Mutations in a nanobody at a mixed acidic and hydrophobic site on ribosomal protein bL9

The most distinctive residue of this site is an aspartate that closes a helix of the target, the large ribosomal subunit protein bL9 from a candidate phylum of bacteria. The binder is a nanobody. Every structure and every effect reported here is a computational prediction, judged at the binding interface, and none is a measurement; whether any of these sequences binds in reality is unknown. Both chains are numbered sequentially from their first residue, so binder positions do not follow an antibody numbering scheme.

Target sequence: MAKRKVENKTIEVILLQADKHLGEKFEIVKVKPIFARNILLPNNIAVLADTANKNMYAQKMKAAEEHRKKKASDLEDLFMKIQNDNGLVITKKANKDNTLYAKVDESDICSAIASAYGIEVDTHLFKLKKKINAVGSYNVPFLYKEIKKDVVVNVVAEKEAKKEEKAE

Starting binder sequence: DVQLVESGGGLVQAGGSLGLSCAASGTTSDTYIVGWYRQAPGKQREMVATSISDTVTNYADSAKGRFTISRDNAKNTVYLQMNSLKPEDTAVYYCNYILAEGNRRPRNYWGQGTQVTVSS

Predicted starting complex, target first:
Amino acid sequence: MAKRKVENKTIEVILLQADKHLGEKFEIVKVKPIFARNILLPNNIAVLADTANKNMYAQKMKAAEEHRKKKASDLEDLFMKIQNDNGLVITKKANKDNTLYAKVDESDICSAIASAYGIEVDTHLFKLKKKINAVGSYNVPFLYKEIKKDVVVNVVAEKEAKKEEKAE
Amino acid sequence: DVQLVESGGGLVQAGGSLGLSCAASGTTSDTYIVGWYRQAPGKQREMVATSISDTVTNYADSAKGRFTISRDNAKNTVYLQMNSLKPEDTAVYYCNYILAEGNRRPRNYWGQGTQVTVSS
Repeated sequence: MAKRKVENKTIEVILLQADKHLGEKFEIVKVKPIFARNILLPNNIAVLADTANKNMYAQKMKAAEEHRKKKASDLEDLFMKIQNDNGLVITKKANKDNTLYAKVDESDICSAIASAYGIEVDTHLFKLKKKINAVGSYNVPFLYKEIKKDVVVNVVAEKEAKKEEKAE
Repeated sequence: DVQLVESGGGLVQAGGSLGLSCAASGTTSDTYIVGWYRQAPGKQREMVATSISDTVTNYADSAKGRFTISRDNAKNTVYLQMNSLKPEDTAVYYCNYILAEGNRRPRNYWGQGTQVTVSS
């Protein structure tokens, strides 16, 4: 008597805490049953997305979903602005060979976005393979859910100030 | 306020050459990114060449090896030398300056454009 089981199934859980790999707080995500049983459920990282738990967390899940929808809309608006501006600009000190004294990383990109556009973006959403070490124009991948963009980042050399203006 | 005036466009036969220039006037900053963009009928405006210093340039694949961007900072002028022209290069060419100060939102300035027509 032979028994066969097909094991490609996922189950849905409600996250009780945000996880960089799984999803955001109060998001329903699909996980392998063994991972949920052995790690997520026992450690109160998630609960099963059954009817009782969906009812228990309904208001928090609705508020979290509305927050995520607004975040996605704000990101699309941001990328339209960056595209219309022909890219983000980051000014850095460079030597005569256009090599940066301090490399540009995802934190620098997010700081420039906040400074230029007033929007905070999580650094982990930028997928910069190697820190930028030179003046130039770069396409930096960005990924959030279904939003996939190449963000143009223009790294320019800081010029020594010729204006002496501090006195206003 | 930066004002940009392009010149040098015209009609040229395939295989020929043409030099464009863009004179800038008004307040300027050495943190400029300068460049040339083009727009063919029915297509979106596309980058052709940019310059982020005397030594760092970027070219669209369609322009590499044929076009050369250069700057004369004393005259506040940027140039685009176009060689080995093809009918596909027919477009309105625009000069672009990008001003950025202290990681503020960059301001883009555009000229009115100059027509380049390459006949076969």

The aspartate is D85 of the target. In the starting model, binder residue R105 forms a salt bridge with it, P106 packs against it, and N108 hydrogen-bonds to its backbone, all from CDR3. Elsewhere, I33 in CDR1 and I52 in CDR2 lie against target strands around N154 and V156, V56 and T55 meet N98, and D30 pairs with the positive charge of K159. Each candidate below carries two mutations and is compared with the parent sequence, meaning the best design so far.

The first candidate combines I52V and V56I, both in CDR2. In the parent sequence I52 packs on V135, G136, S137 and V156, while V56 covers N98 and V135. If both mutations go ahead, the parent sequence is predicted to be by far the better binder, and it is kept. The model settles on no reliable arrangement, so new contacts cannot be read. A likely reason is size: one side chain shrinks and its neighbor grows where both touch V135.

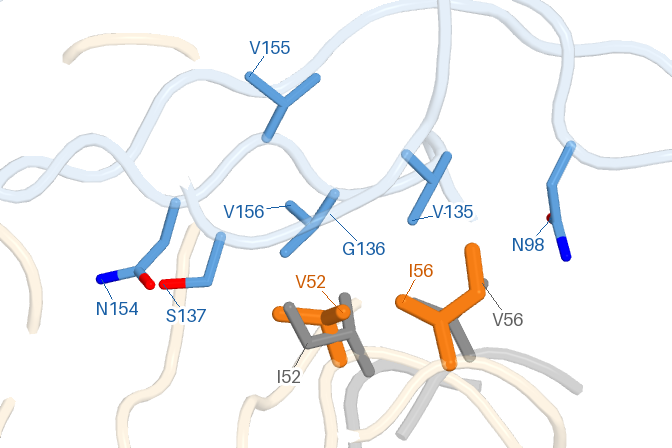
Close-up of I52V and V56I, with the old side chains in gray, the new ones in orange and target residues, including N98, V135, G136 and V156, in blue. These views use one predicted model apiece and draw its polar contacts as dashes; the text counts only contacts that most of the models share.

The next candidate pairs I33Q in CDR1 with G102N in CDR3. I33 packs on N154 and V156; G102 has no lasting contact. Modeling suggests that, upon these mutations, the binder loses a great deal of affinity for the target, so the parent sequence stands. The predicted pose is too uncertain to show what Q33 or N102 touches. Glutamine probably suits the hydrophobic surface of V156 poorly, although G102N may share the blame.

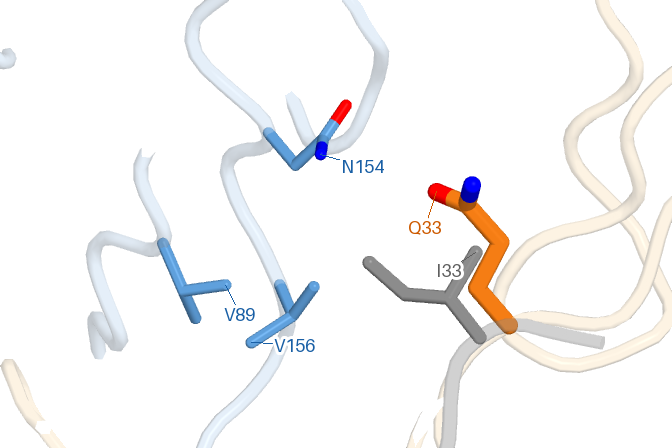
Close-up of I33Q beside target residues V89, N154 and V156.

R105K and P106D come together in CDR3. R105 packs on D85, A116 and Y117 and holds the salt bridge with D85; P106 packs on D85 and V89. Swap in both and the binder is predicted to end up binding about as well as the parent sequence, which is retained. Neither K105 nor D106 keeps a steady contact, and N108 loses its hydrogen bond to N86. These losses do not explain a tie.

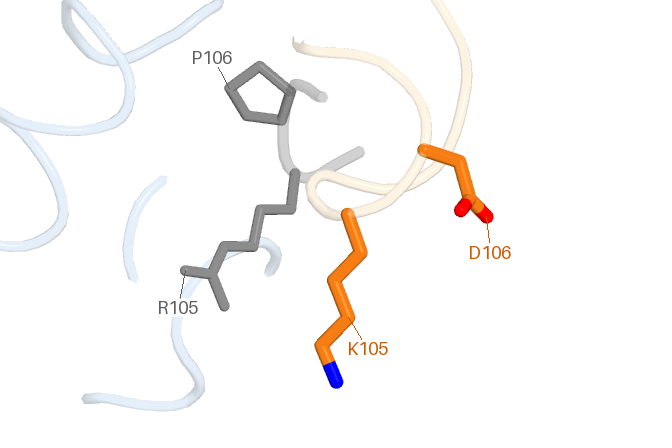
Close-up of R105K and P106D, with the old binder laid onto the new pose and no target residue close enough to be drawn.

I33L is next, together with R104I. I33 again starts on N154 and V156, while R104 only grazes A116. If the pair goes ahead, the parent sequence is expected to be much the better binder, and it carries on unchanged. No dependable pose emerges for L33 or I104. Leucine is as hydrophobic as isoleucine but branches differently, so side-chain shape may matter at position 33; the simultaneous loss of a positive charge at R104 leaves this unproven.

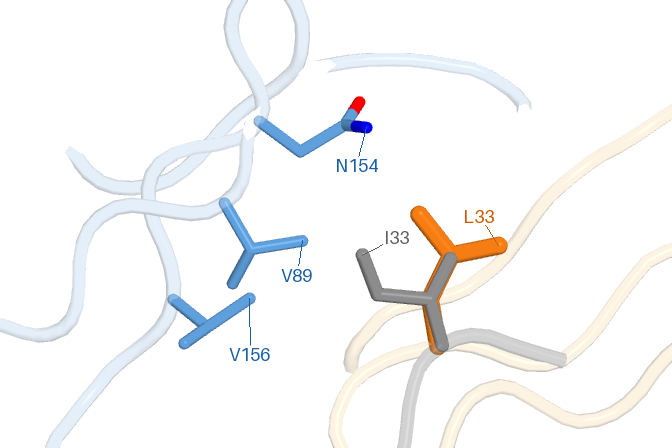
Close-up of I33L, laid onto the earlier design's pose, beside target residues V89, N154 and V156.

Two CDR3 asparagines change in the following candidate, N103H and N108K. The side chain of N103 hydrogen-bonds to the backbone of T91. That of N108 bonds to the backbone of D85, and the residue also packs on D85 and hydrogen-bonds to N86. Modeling suggests that, upon this double change, the binder loses affinity by a wide margin; the parent sequence remains. The replacement contacts cannot be resolved. Lysine's charge should not offend D85, so a likelier problem is that larger side chains replace two compact hydrogen-bonding ones.

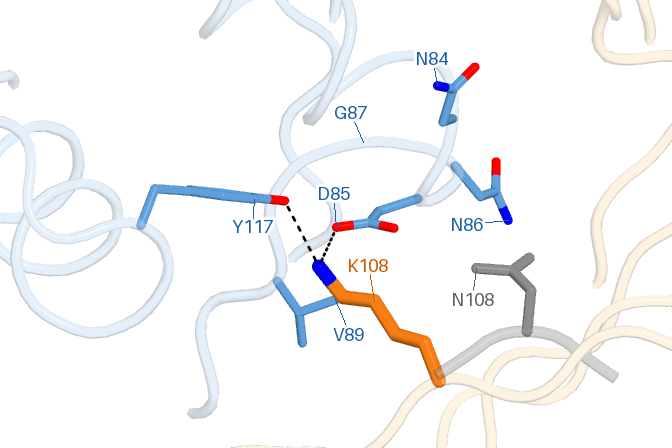
Close-up of N108K beside target residues that include D85, N86, G87 and V89.

A100F and R105W place two large aromatic rings in CDR3. A100 packs on V89, and R105 has its salt bridge with D85 and its packing on A116 and Y117. Swap in both and the binder is predicted to end up far weaker, so neither is carried forward. The model gives no trustworthy position for either ring. Tryptophan cannot replace arginine's charge beside D85, which probably hurts, though the added bulk at A100 could contribute as much.

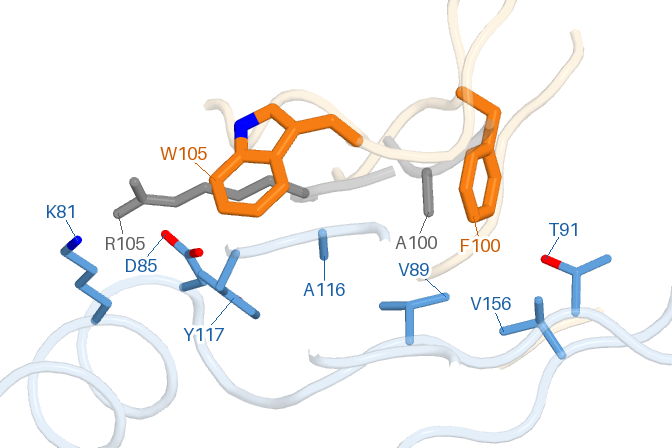
Close-up of A100F and R105W, laid onto the earlier design's pose, beside target residues that include D85, V89, A116 and Y117.

T31S in CDR1 now joins V56I in CDR2. T31 brushes A157 and K159, and V56 packs on N98 and V135. If these mutations go ahead, the parent sequence is predicted to be the better binder, and it stays in place. The pose is again unreliable, leaving the new contacts unknown. V56I has now accompanied two predicted losses with different partners, which hints, without proving it, that the extra bulk fits badly near N98 and V135.

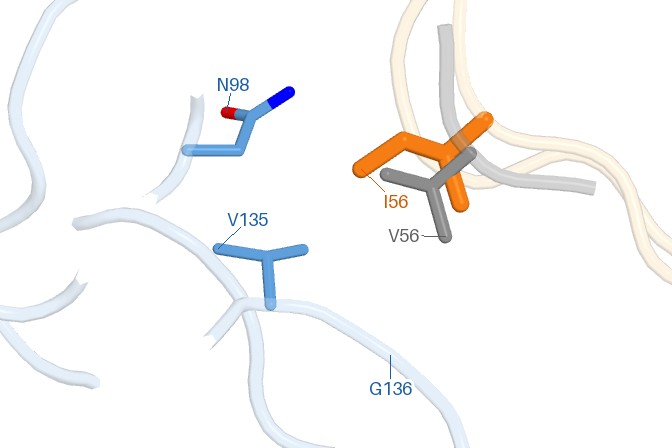
Close-up of V56I beside target residues N98, V135 and G136.

The CDR3 pair N103W and R105L follows. N103 bonds through its side chain to the backbone of T91, and R105 pairs with D85 while packing on A116 and Y117. Modeling suggests that, with both in place, the binder loses much of its affinity, and the parent sequence is kept. No firm contacts can be assigned to W103 or L105. Leucine offers no charge to D85, a plausible cause, but the large ring at position 103 is not separated from it.

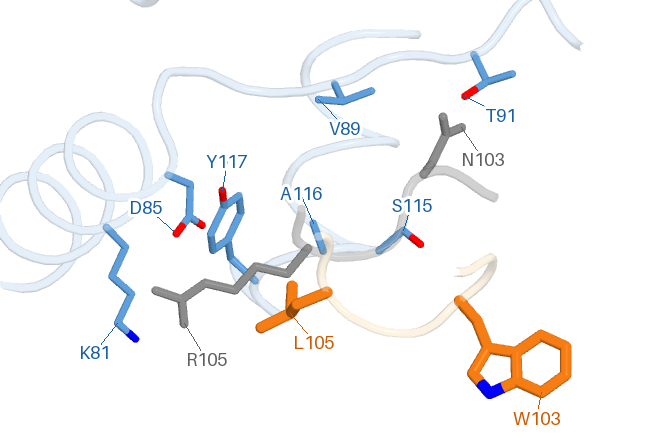
Close-up of N103W and R105L, laid onto the earlier design's pose, beside target residues that include D85, T91, S115 and Y117.

S29K and T31F both fall in CDR1. S29 has no steady contact, and T31 only skims A157 and K159. Swap in both and the binder is predicted to end up stronger; the pair becomes part of the parent sequence. K29 still finds no lasting partner and F31 merely grazes K159, but Y32 now packs on K159, while V56 loses its packing on N98. The Y32 contact may help, yet the contacts as a whole explain the gain only weakly.

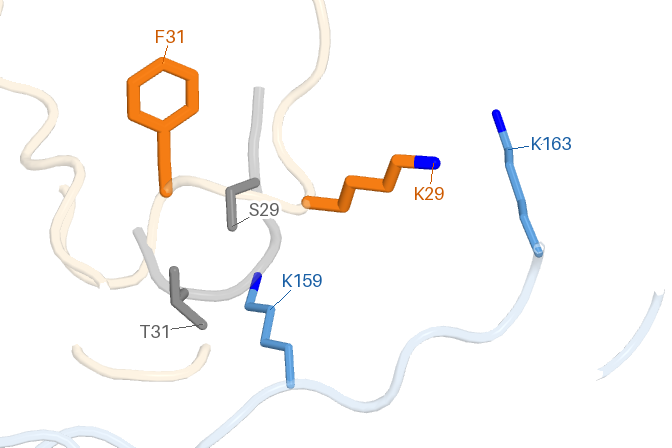
Close-up of S29K and T31F, with the old binder laid onto the new pose, beside target residues K159 and K163.

In the updated parent sequence, the side chain of S53 in CDR2 hydrogen-bonds to the backbone of A157, and R105 keeps its salt bridge with D85 and its packing on A116 and Y117. The candidate changes them to S53N and R105N. If both go ahead, the parent sequence is expected to be by far the better binder, and it is unchanged. The model finds no convincing pose. Asparagine is polar but uncharged, so the lost attraction to D85 is a reasonable suspect, with S53N a possible accomplice.

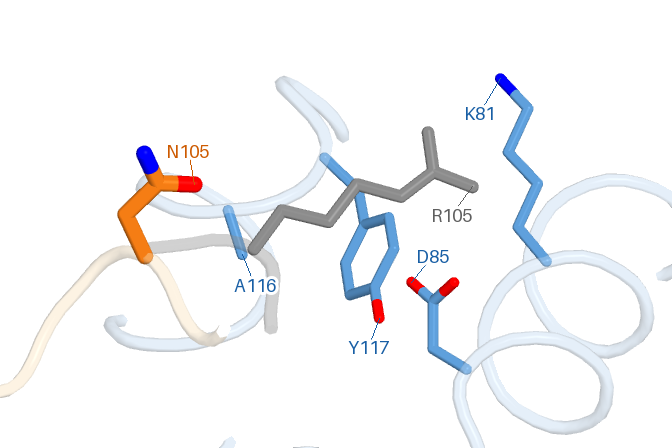
Close-up of R105N, laid onto the earlier design's pose, beside target residues K81, D85, A116 and Y117.

Y32W and I33W put adjacent tryptophans in CDR1. Y32 packs on V156 and K159, and I33 on N154 and V156. Modeling suggests that, upon this change, the binder loses affinity heavily, and the parent sequence holds. Where the new rings would rest remains unclear. Both are larger than the residues they replace, so crowding against the strand around V156 is a likely cause.

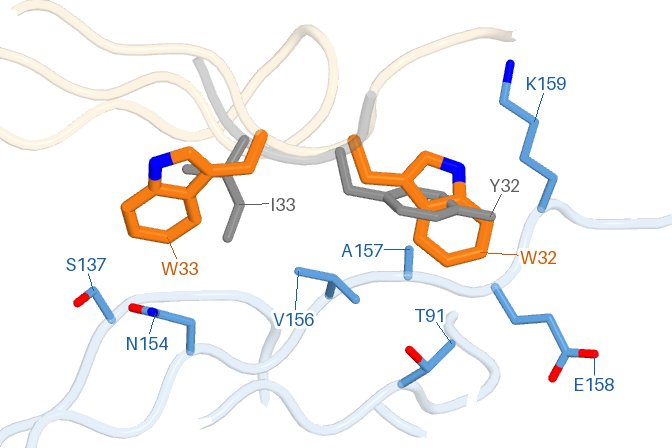
Close-up of Y32W and I33W beside target residues that include N154, V156, A157 and K159.

Y32E is then combined with R105K. Y32 lies on V156 and K159; R105 packs on D85, A116 and Y117 and pairs with D85. Swap in both and the binder is predicted to end up weaker, so the parent sequence continues. E32 stays on V156 and gains a salt bridge with K159, while K105 keeps A116 and Y117 but loses the salt bridge with D85. That loss may outweigh the new pairing at K159.

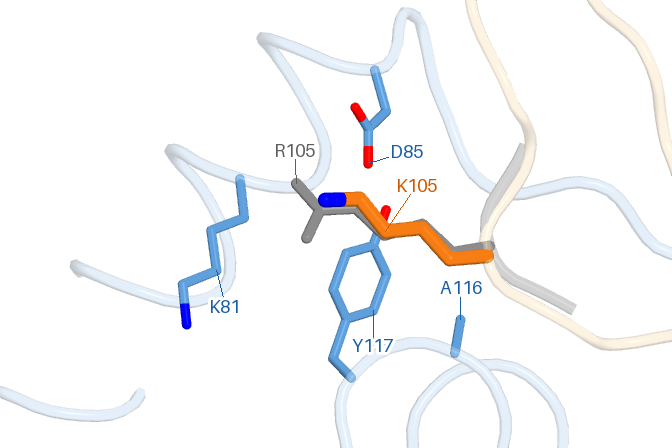
Close-up of R105K beside target residues K81, D85, A116 and Y117.

I52L in CDR2 comes with I98M in CDR3. I52 now packs on G136, S137 and V156, and I98 just touches D85 and N86. If the two go ahead, the parent sequence is predicted to be outperformed, and both mutations are carried forward. L52 keeps G136 and S137 but gives up V156. M98 packs on N86, V56 regains N98, and N58 packs on S137, while a bond from the backbone of N103 to S115 disappears. Methionine's longer, flexible side chain may cover N86 better, though the gain belongs to the pair.

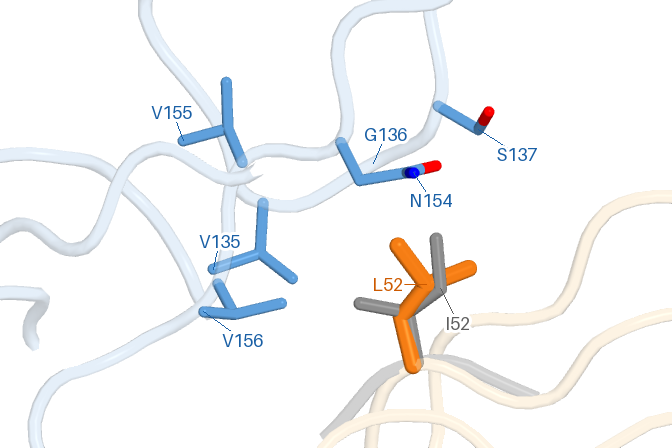
Close-up of I52L beside target residues that include V135, G136, S137 and V156.

F31T restores threonine in CDR1, alongside G102L in CDR3. F31 has no steady contact in this parent sequence, whereas the backbone of G102 hydrogen-bonds to T91. Modeling suggests that, upon these mutations, the binder gains affinity, and the pair enters the parent sequence. T31 packs on V156, L102 only brushes T91, the backbone of K29 bonds to K159, L52 reaches N154, and N103 packs on S115. The smaller threonine may sit more easily beside V156 now that its surroundings have changed; G102L could also contribute.

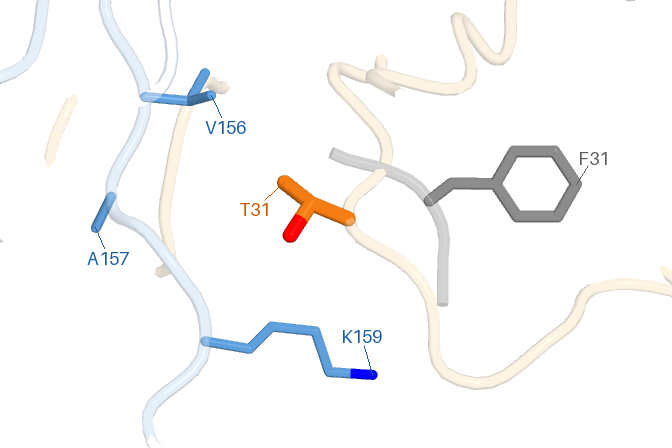
Close-up of F31T beside target residues V156, A157 and K159.

The next candidate carries S53Y and R105D. S53 now barely meets N98. R105 pairs with D85 and packs on K81, A116 and Y117, despite the like charge of K81 nearby. Swap in both and the binder is predicted to end up very much weaker, leaving the parent sequence as it was. No pose can be trusted. R105D sets a negative charge where D85 is already negative, so repulsion is a likely factor, but S53Y is not excluded.

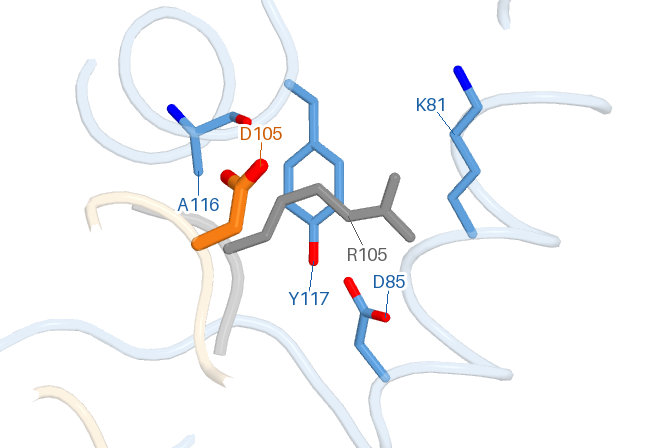
Close-up of R105D, laid onto the earlier design's pose, beside target residues K81, D85, A116 and Y117.

T31N and L52A are tested together. T31 packs on V156, and L52 on G136, S137 and N154. If they go ahead, the parent sequence is expected to be the better binder, and it persists. N31 holds nothing steadily, A52 only skims V135, and the backbone bond from K29 to K159 is lost. Alanine is probably too small to cover the surface that leucine covers.

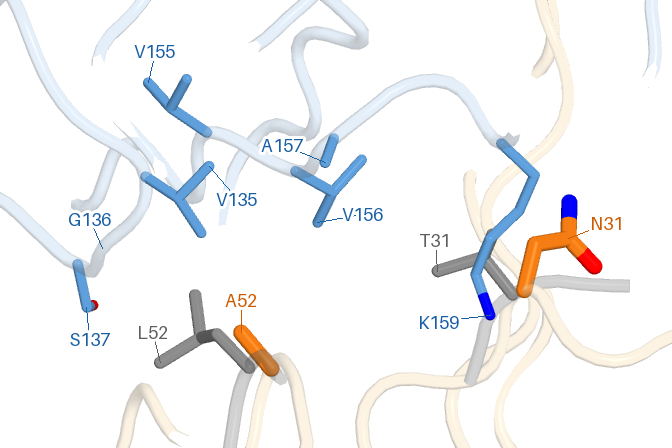
Close-up of T31N and L52A beside target residues that include G136, S137, V156 and K159.

S53L in CDR2 accompanies P106N in CDR3. S53 lightly touches N98, and P106 packs on D85 and V89. Modeling suggests that, upon this pair, the binder loses affinity by a large margin, so the parent sequence is retained. L53 still only touches N98. N106 hydrogen-bonds to the backbone of G87 and stays on V89, A100 also packs on V89, and L52 gains V135 but loses S137. K29 loses its bond to K159, and T31 its packing on V156. The weakened CDR1 contacts may cost more than the new ones return.

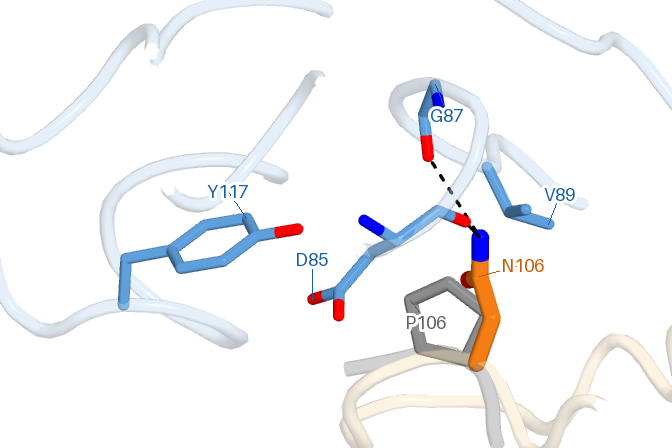
Close-up of P106N beside target residues D85, G87, V89 and Y117.

The last candidate joins S53K and N58S in CDR2. S53 grazes N98, and N58 packs on S137. Swap in both and the binder is predicted to end up far weaker; the parent sequence stands. K53 hydrogen-bonds to N98, while S58 packs on G136 and S137 and bonds to the backbone of S137. Y37 bonds to N86, R45 to the backbone of Q83, and M47 packs on S137. Against this, K29 loses K159, T31 loses V156, and L52 loses S137. The contacts do not readily account for so large a drop.

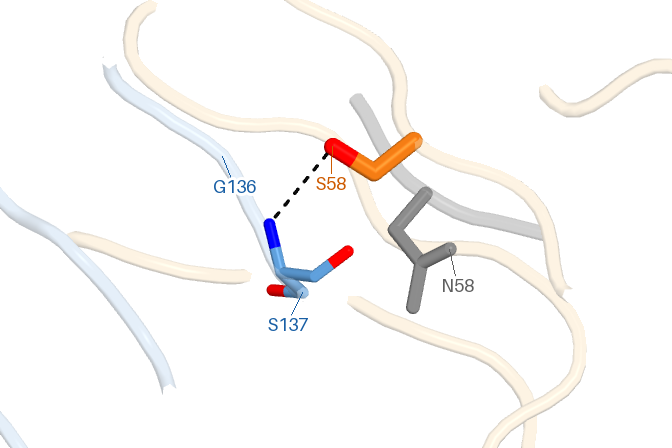
Close-up of N58S beside target residues G136 and S137.

The best design overall is therefore the candidate with F31T and G102L. It differs from the starting sequence by S29K, I52L, I98M and G102L, with position 31 back to threonine. It is predicted to bind far better than the start, and its modeled interface carries moderate confidence.

Final binder sequence: DVQLVESGGGLVQAGGSLGLSCAASGTTKDTYIVGWYRQAPGKQREMVATSLSDTVTNYADSAKGRFTISRDNAKNTVYLQMNSLKPEDTAVYYCNYMLAELNRRPRNYWGQGTQVTVSS

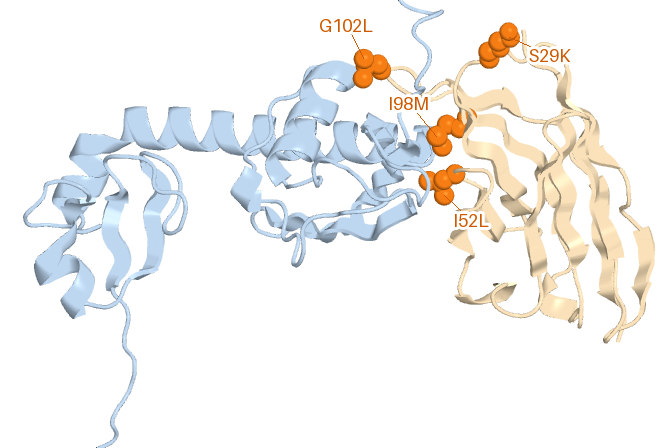
The whole final complex, with the target in pale blue, the binder in pale orange and the side chains that differ from the start shown as orange spheres.

Taken together, the predictions favor a binder that meets both the acidic and the hydrophobic parts of this site. Beside D85, they favor a positive charge at position 105. Arginine is the safest choice; lysine gives a tie in one pair and a loss in another, and every uncharged or negative replacement accompanies a large loss, though never alone. N108 and N103 are best left as compact asparagines, since the one candidate altering N108 and both altering N103 fare far worse.

Against the strands around N154 and V156, the predictions favor isoleucine at position 33: glutamine, leucine and tryptophan all accompany large losses. Position 52 appears to want a hydrophobic side chain of leucine's size, with valine and alanine both found in weaker pairs. Valine at position 56 looks preferable to isoleucine. Threonine at position 31 serves the final design, but phenylalanine also appears in an improved pair, so its value depends on context. K29 is worth keeping for its backbone bond to K159, which is missing from each weaker variant of the final design whose pose can be read.

Serine at position 53 is best left alone, because asparagine, tyrosine, leucine and lysine all coincide with large losses even where new contacts form. M98 and L102 belong to improved pairs, but their separate contributions remain unresolved. What to avoid, on these predictions, is removing the positive charge facing D85, adding bulk in CDR1 beside V156, and trusting a new hydrogen bond to make up for contacts lost elsewhere.